The target is a bacterial allophanate hydrolase C-terminal domain-containing protein.

Target sequence: MPLIFLNGSAMRGGPLNHLLHGAPFAGEAKTAPRYRFFSVGDRFPGLDPAADGGNSISGELFDVPMDVLREHLLPAEPPELELGAIELDDGRSVLSMVLRKPPTSYPELIDITRVGSWQKYREGAE

Starting minibinder sequence: LSREERRQLREEIEELRRDIRDLRRELAEEERSRDPDPRKIRRLKEQIEQLEKALADYERFYYNH

Co-folded model of the target and the binder:
């Protein structure tokens, strides 16, 4: 059963968490310090490997069965994202949605790497 | 990577390869059916593409680390 790193709307308490169909929460986690993080059209986050200027990005791990991933989670993901894998700060490799490579057409990207958390970004006007 | 982490990553790679193989078989069955459904074919191709991208990342991590 694969682990998937979630960093946006499908995390606990998020509006898309139900798409996990009750997949078990496996803990809070951070990526290795080699990822950039973007707000995509101010609607959802996008994670991207960085050659430099990266950070550790906060998220959550879930044990998601492959049929749930393929049938429920992936179809709901926006076209700007694609499935990939990332490295965590503890050395593990896990599945994650990542920002699709150019020349994909994106809405406005805001670099939120320094914030490092979708939750903090959404709360940051406070 | 620790020995345990490398073993776990290899298991994930093998599982992903198996899933891709199963999806390719399903795609071939649909393509040769009497009345192929274009939407299902597109969906299967997209799923295969997505899983292949994840597999490439895992293989890079496994063989380059």
């Amino acid at each position: 059963m694969p682990l998937i790193f979630l960093n946006g709307s499908a995390m606990r308490g998020g509006p898309l968490n139900h798409l996990l169909h009750g997949a078990p929460f496996a803990g809070e986690a951070k990526t290795a310090p080699r990822y950039r993080f973007f707000s995509v059209g101010d609607r959802f986050p996008g994670l991207d490997p960085a050659a430099d200027g990266g950070n550790s990005i906060s998220g959550e791990l879930f044990d998601v069965p492959m049929d749930v991933l393929r049938e429920h989670l992936l179809p709901a993901e926006p076209p700007e994202l694609e499935l990939g894998a990332i490295e965590l700060d503890d050395g593990r490799s896990v599945l994650s949605m990542v920002l699709r490579k150019p020349p994909t057409s994106y809405p406005e990207l805001i670099d939120i790497t320094r914030v490092g958390s979708w939750q903090k970004y959404r709360e940051g006007a406070e | 990577l620790s020995r345990e982490e490398r073993r776990q990553l290899r298991e994930e790679i093998e599982e992903l390869r198996r899933d891709i193989r199963d999806l390719r078989r399903e795609l071939a069955e649909e393509e040769r059916s009497r009345d192929p459904d274009p939407r299902k074919i597109r969906r299967l191709k997209e799923q295969i593409e997505q899983l292949e991208k994840a597999l490439a990342d895992y293989e890079r991590f496994y063989y380059n680390h």

Every structure and change in binding described here is a computer prediction rather than an experimental observation.

## Trial 1

We begin with two replacements in the binder's second helix: Q to Y at position 50 and Y to F at position 58. Q50 touches the target's E82 and L83, while Y58 lies across its A85 and S93 through L95. Both hydrogen-bond to the target's backbone.

Predicted binding is far weaker. The binder shifts, taking Y50 to the target's S93 and F58 toward its R70. Losing both hydrogen bonds may let it slide.

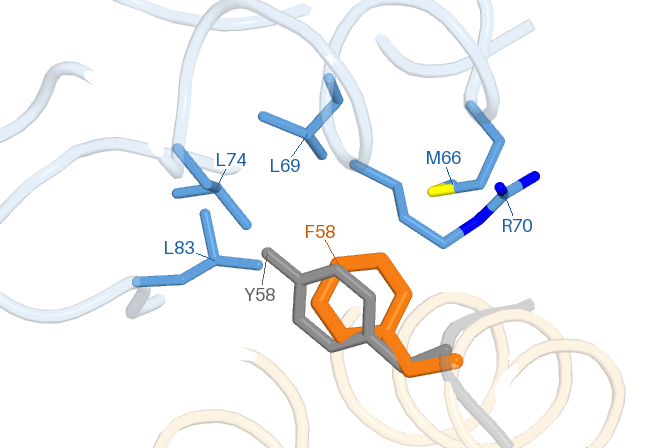
Y to F at position 58 near target L69, R70 and L74, with the old binder overlaid on the new pose (old side chain gray, new orange, target blue). In every panel, a dashed line is a polar contact in that particular model; only those that persist from model to model count as bonds in the text.

## Trial 2

From the start again, we try D to E at position 19, in the first helix, and Y to G at position 58. D19 only grazes the target's M66, whereas Y58 covers the strand surface around its L95.

Predicted affinity falls. E19 gains a salt bridge to the target's R70, but glycine leaves the strands nearly bare, which probably costs more.

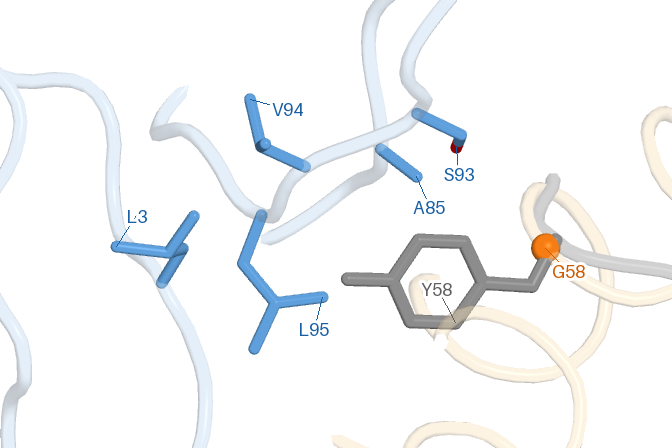
Y to G at position 58, beside target A85, V94 and L95.

## Trial 3

Now D to E at position 19 accompanies Y to F at position 58, with the same starting contacts.

This pair is predicted to bind better and becomes the best design so far. The longer E19 reaches the target's M66 and R70, and F58 keeps tyrosine's packing without its hydrogen bond. Only position 58 differs from trial 2, so phenylalanine outperforms glycine, presumably by covering nonpolar surface.

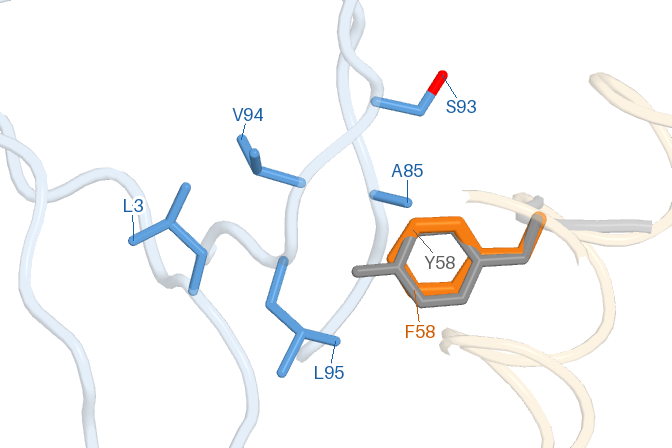
Y to F at position 58, beside target A85, V94 and L95.

## Trial 4

Next come L to M at position 9 and Q to N at position 47. L9 brushes the target's S93, and Q47 hydrogen-bonds to its helical residues R70 and E71.

The design comes out behind in the prediction. M9 remains peripheral. N47 still touches R70, but seems too short to keep the hydrogen bonds.

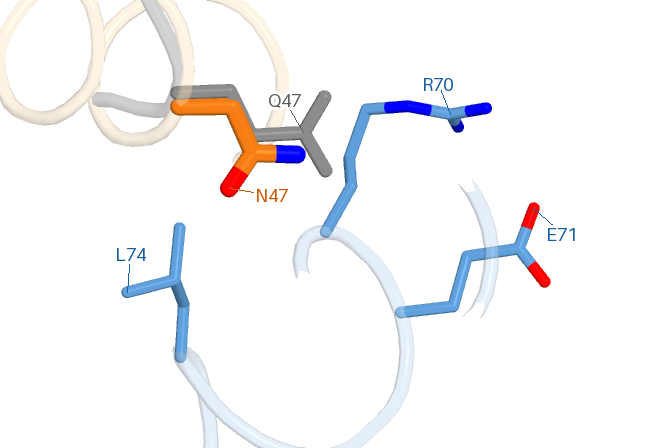
Q to N at position 47, beside target R70 and E71.

## Trial 5

We try L to F at position 23 and K to S at position 53. L23 rests against the target's R70; K53 forms a salt bridge with its E82, near the similarly positive R100.

Predicted binding is weaker. F23 adds contact with target M66, and S53 hydrogen-bonds to the backbone of target L83. Losing the salt bridges from binder positions 53 and 19 may outweigh this, although E26 gains one.

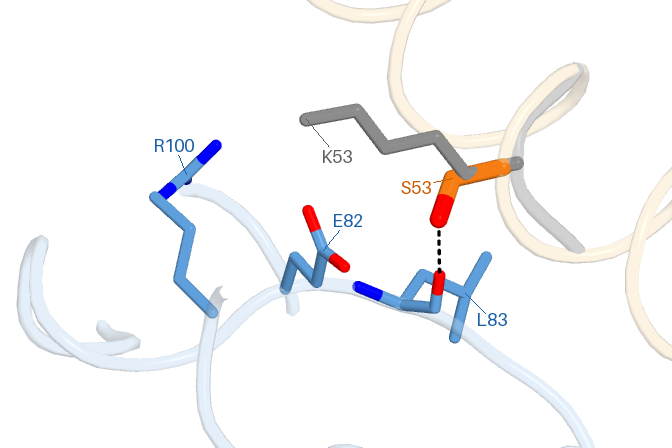
K to S at position 53, beside target E82, L83 and R100.

## Trial 6

The replacements are E to K at position 19 and F to N at position 58. E19 pairs with the target's R70, and F58 covers its strands.

Predicted affinity falls sharply. The binder sits differently, with K19 at the target's E82 and N58 at its R70. Reversing a charge while making a hydrophobic contact polar probably undermines the original arrangement.

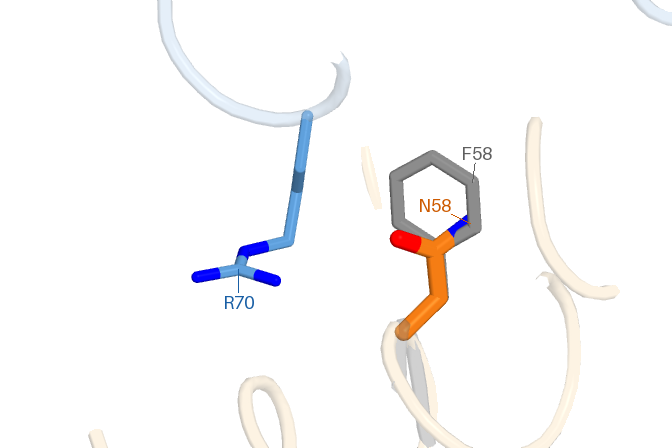
F to N at position 58 near target R70, with the old binder overlaid on the new pose.

## Trial 7

Consider E to S at position 12 and Q to L at position 47. E12 skims the target's P2 and L3, while Q47 hydrogen-bonds to its R70 and E71.

The pair comes out ahead in the prediction, and we keep both. Binder residues S12 and L16 settle against P2. L47 lies along R70, whose salt bridge passes from the binder's E19 to E26. The smaller serine may let the target's N terminus approach, though either replacement could be responsible.

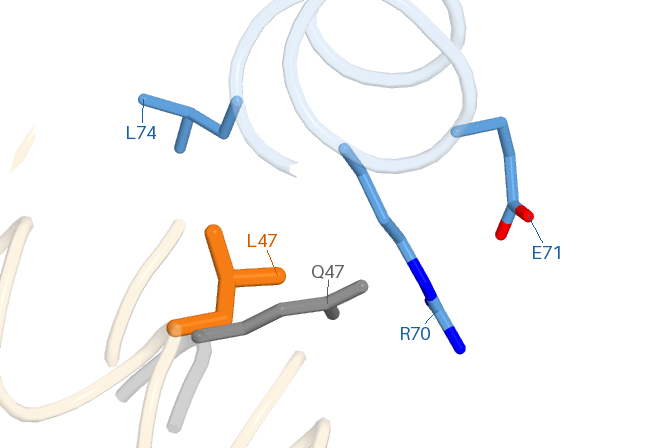
Q to L at position 47, beside target R70, E71 and L74.

## Trial 8

At the binder's N terminus, we try L to Q at position 1 and E to N at position 5. E5 contacts the target's G91, which L1 scarcely reaches.

Predicted affinity rises, making this the best design so far. Q1 has no lasting contact, but N5 touches the target's G91 and R92 and hydrogen-bonds to its D90 backbone. A neutral amide plausibly suits this loop because it can donate a hydrogen bond.

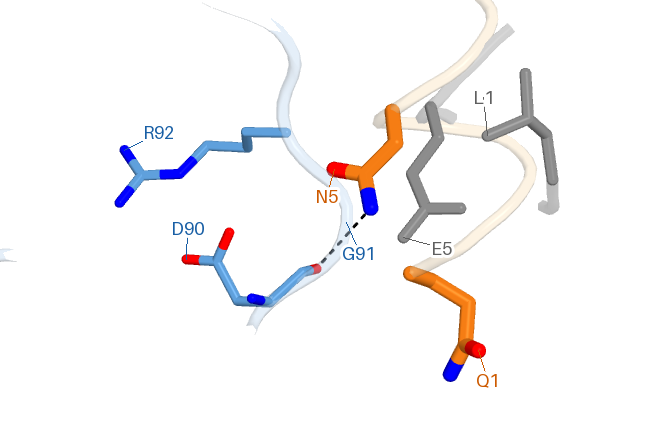
E to N at position 5 and L to Q at position 1, with target D90 through R92.

## Trial 9

Now we take L to W at position 16 and F to R at position 61. L16 touches the target's P2, and F61 spans its A85, I86, E87 and S93.

The design is predicted to bind far worse. The binder shifts: W16 reaches the target's strands, R61 meets its P49, and N5 leaves the loop. Tryptophan's bulk or arginine's charge could each disturb the fit.

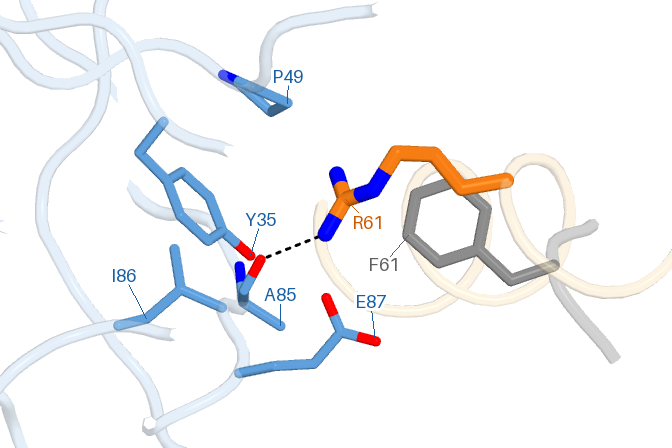
F to R at position 61 near target P49 and A85, with the old binder overlaid on the new pose.

## Trial 10

Here we have S to N at position 12 and A to R at position 54. S12 meets the target's P2, and A54 sits against its L83 and G84.

Predicted binding is much weaker. Both new residues hydrogen-bond to the target's backbone, but the binder's Q50 and K53 lose their packing against target E82. Arginine may be too large for this close approach.

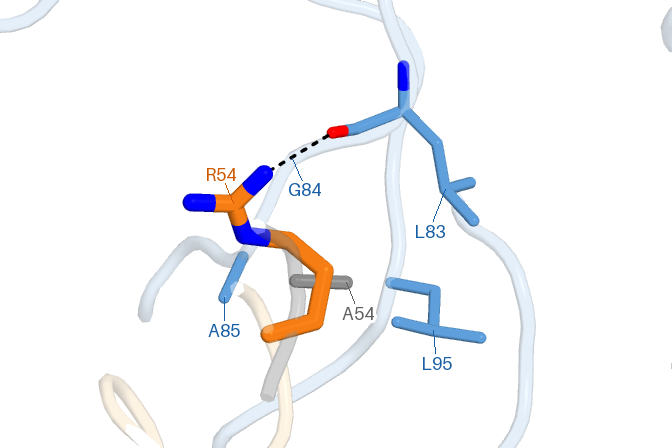
A to R at position 54, beside target L83, G84 and L95.

## Trial 11

We pair L to R at position 16 with A to T at position 54. L16 contacts the target's P2, and A54 its L83 and G84.

This comes out far behind in the prediction. R16 hardly engages, T54 adds target L95, and the binder's N5 and S12 lose contacts. Position 54 may have little spare room, though the charge at 16 could also be responsible.

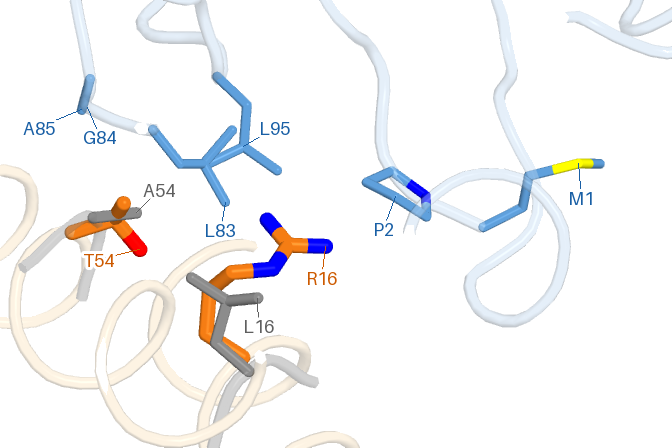
A to T at position 54 and L to R at position 16, with target P2, G84 and L95.

## Trial 12

Next are E to R at position 26 and L to F at position 44. E26 forms a salt bridge with the target's R70, which L44 only brushes.

Predicted affinity falls. F44 finds no stable partner, and R26 puts a positive charge beside R70, so repulsion is the likely cause.

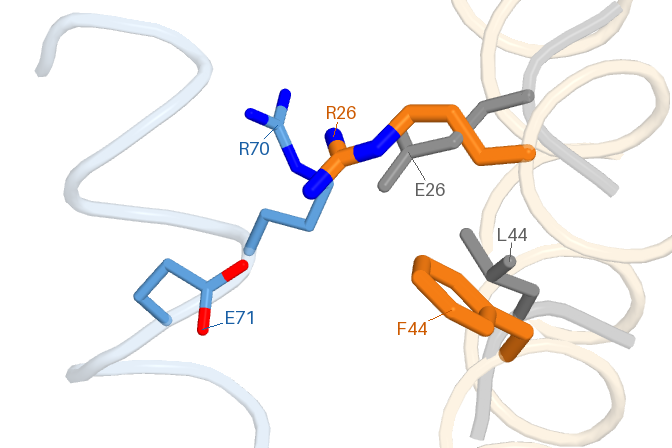
E to R at position 26 and L to F at position 44, with target R70 and E71.

## Trial 13

We try E to Q at position 26 and L to F at position 47. Both old residues contact the target's R70.

Predicted binding is about the same, and neither replacement is kept. Q26 gives up the salt bridge, while F47 spreads across the target's M66, L69, R70 and L74. Extra packing may offset the lost attraction.

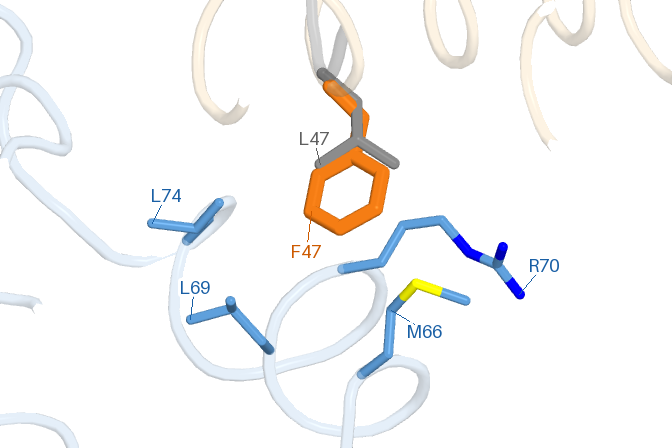
L to F at position 47, beside target M66, L69, R70 and L74.

## Trial 14

Now come E to Y at position 15 and F to I at position 61. E15 hydrogen-bonds to the target's M1 backbone; F61 covers its A85 through E87 and S93.

Predicted affinity hardly moves, so we keep neither. Y15 touches the target's M1, P2 and M66, perhaps compensating for I61, which retains only E87.

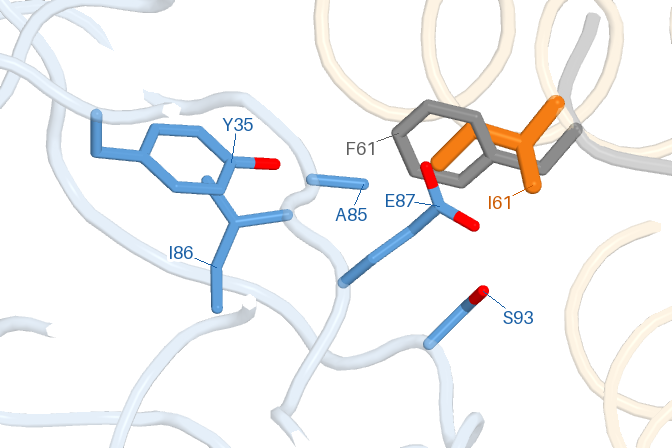
F to I at position 61, beside target A85, I86 and E87.

## Trial 15

We combine E to Q at position 19 with F to L at position 61. E19 lies against the target's M1 and M66, and F61 across its strands.

The prediction is roughly a tie, and the best design so far stands. Q19 keeps both methionine contacts, suggesting that charge now matters little there. L61 retains only target A85; the contacts do not clearly explain why that is tolerated.

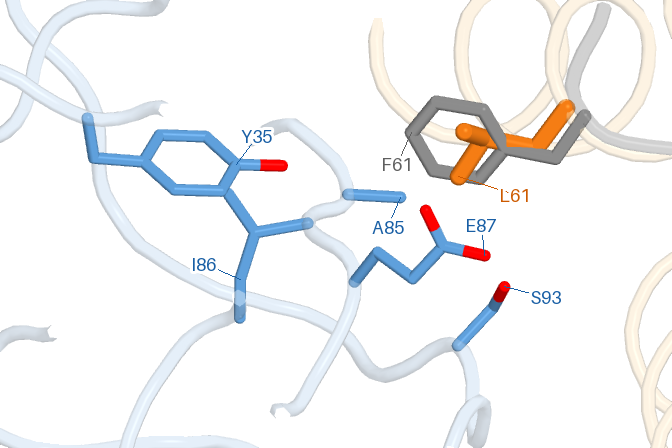
F to L at position 61, beside target A85, E87 and S93.

## Trial 16

Take K to R at position 53 and F to L at position 58. K53 pairs with the target's E82, while F58 touches its P2, A85 and S93 through L95.

Predicted binding is essentially unchanged, and neither is carried forward. R53 preserves the salt bridge without the close approach to target R100. That may balance the reduced reach of L58, which keeps only A85.

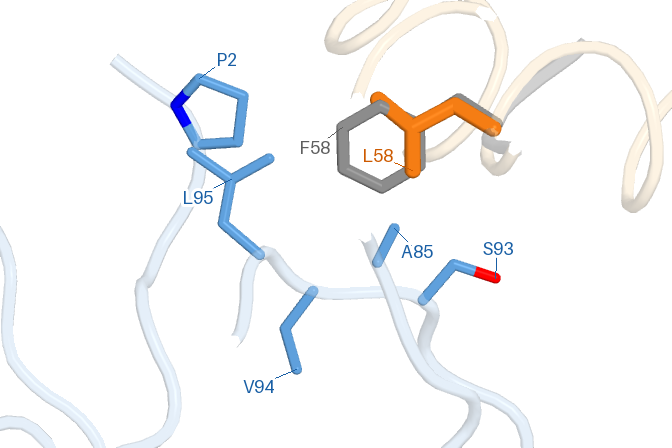
F to L at position 58, beside target P2, A85 and L95.

## Trial 17

We try E to D at position 15 and F to M at position 61. E15 touches and hydrogen-bonds to the target's M1, and F61 spans its strands.

The design is predicted to bind worse. D15 keeps the hydrogen bond but loses the packing, and M61 holds only target A85 and I86. Since other smaller residues at 61 are tolerated, the combined losses may be what matters.

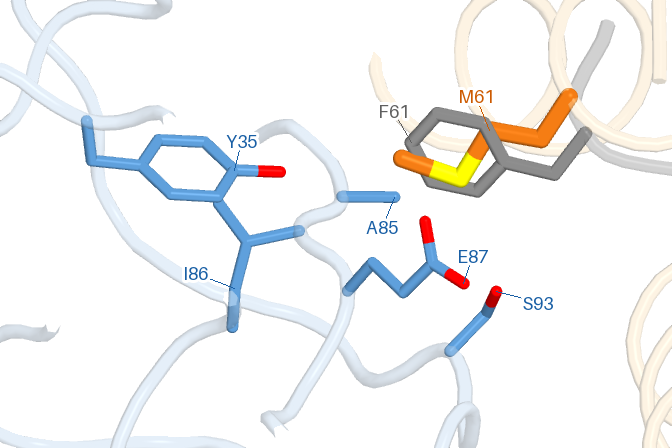
F to M at position 61, beside target A85, I86 and E87.

## What the predictions favor

The overall best design comes from trial 8 and is predicted to bind far better than the start, with a confidently modelled interface. Its replacements leave Q1, N5, S12, E19, L47 and F58.

Final sequence: QSRENRRQLRESIEELRREIRDLRRELAEEERSRDPDPRKIRRLKELIEQLEKALADFERFYYNH

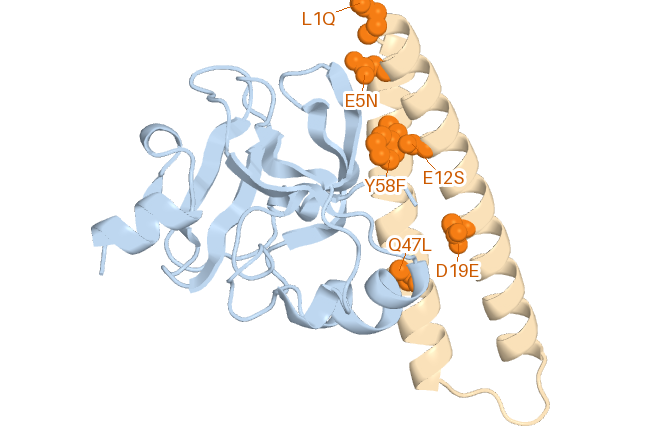
The final complex, with the target pale blue, the binder pale orange and the changed side chains as orange spheres.

The predictions favor a binder whose second helix lies close along the target's strands. That means a small residue at 54, hydrophobic side chains at 58 and 61, D57 hydrogen-bonding to the target's A85 backbone, and Q50 with a positive residue at 53 facing its E82. Leucine or phenylalanine at 47 suits the surface around target R70.

On the first helix, they favor asparagine at 5 for the target's D90 loop, serine at 12 and leucine at 16 against its P2, glutamate or glutamine at 19 by its methionines, and an acid at 26 near R70.

Because the replacements come in pairs, most individual preferences remain inferences. With that caution, the predictions argue against glycine or asparagine at 58, larger residues at 54, tyrosine at 50, and positive charges at 16, 19, 26 or 61.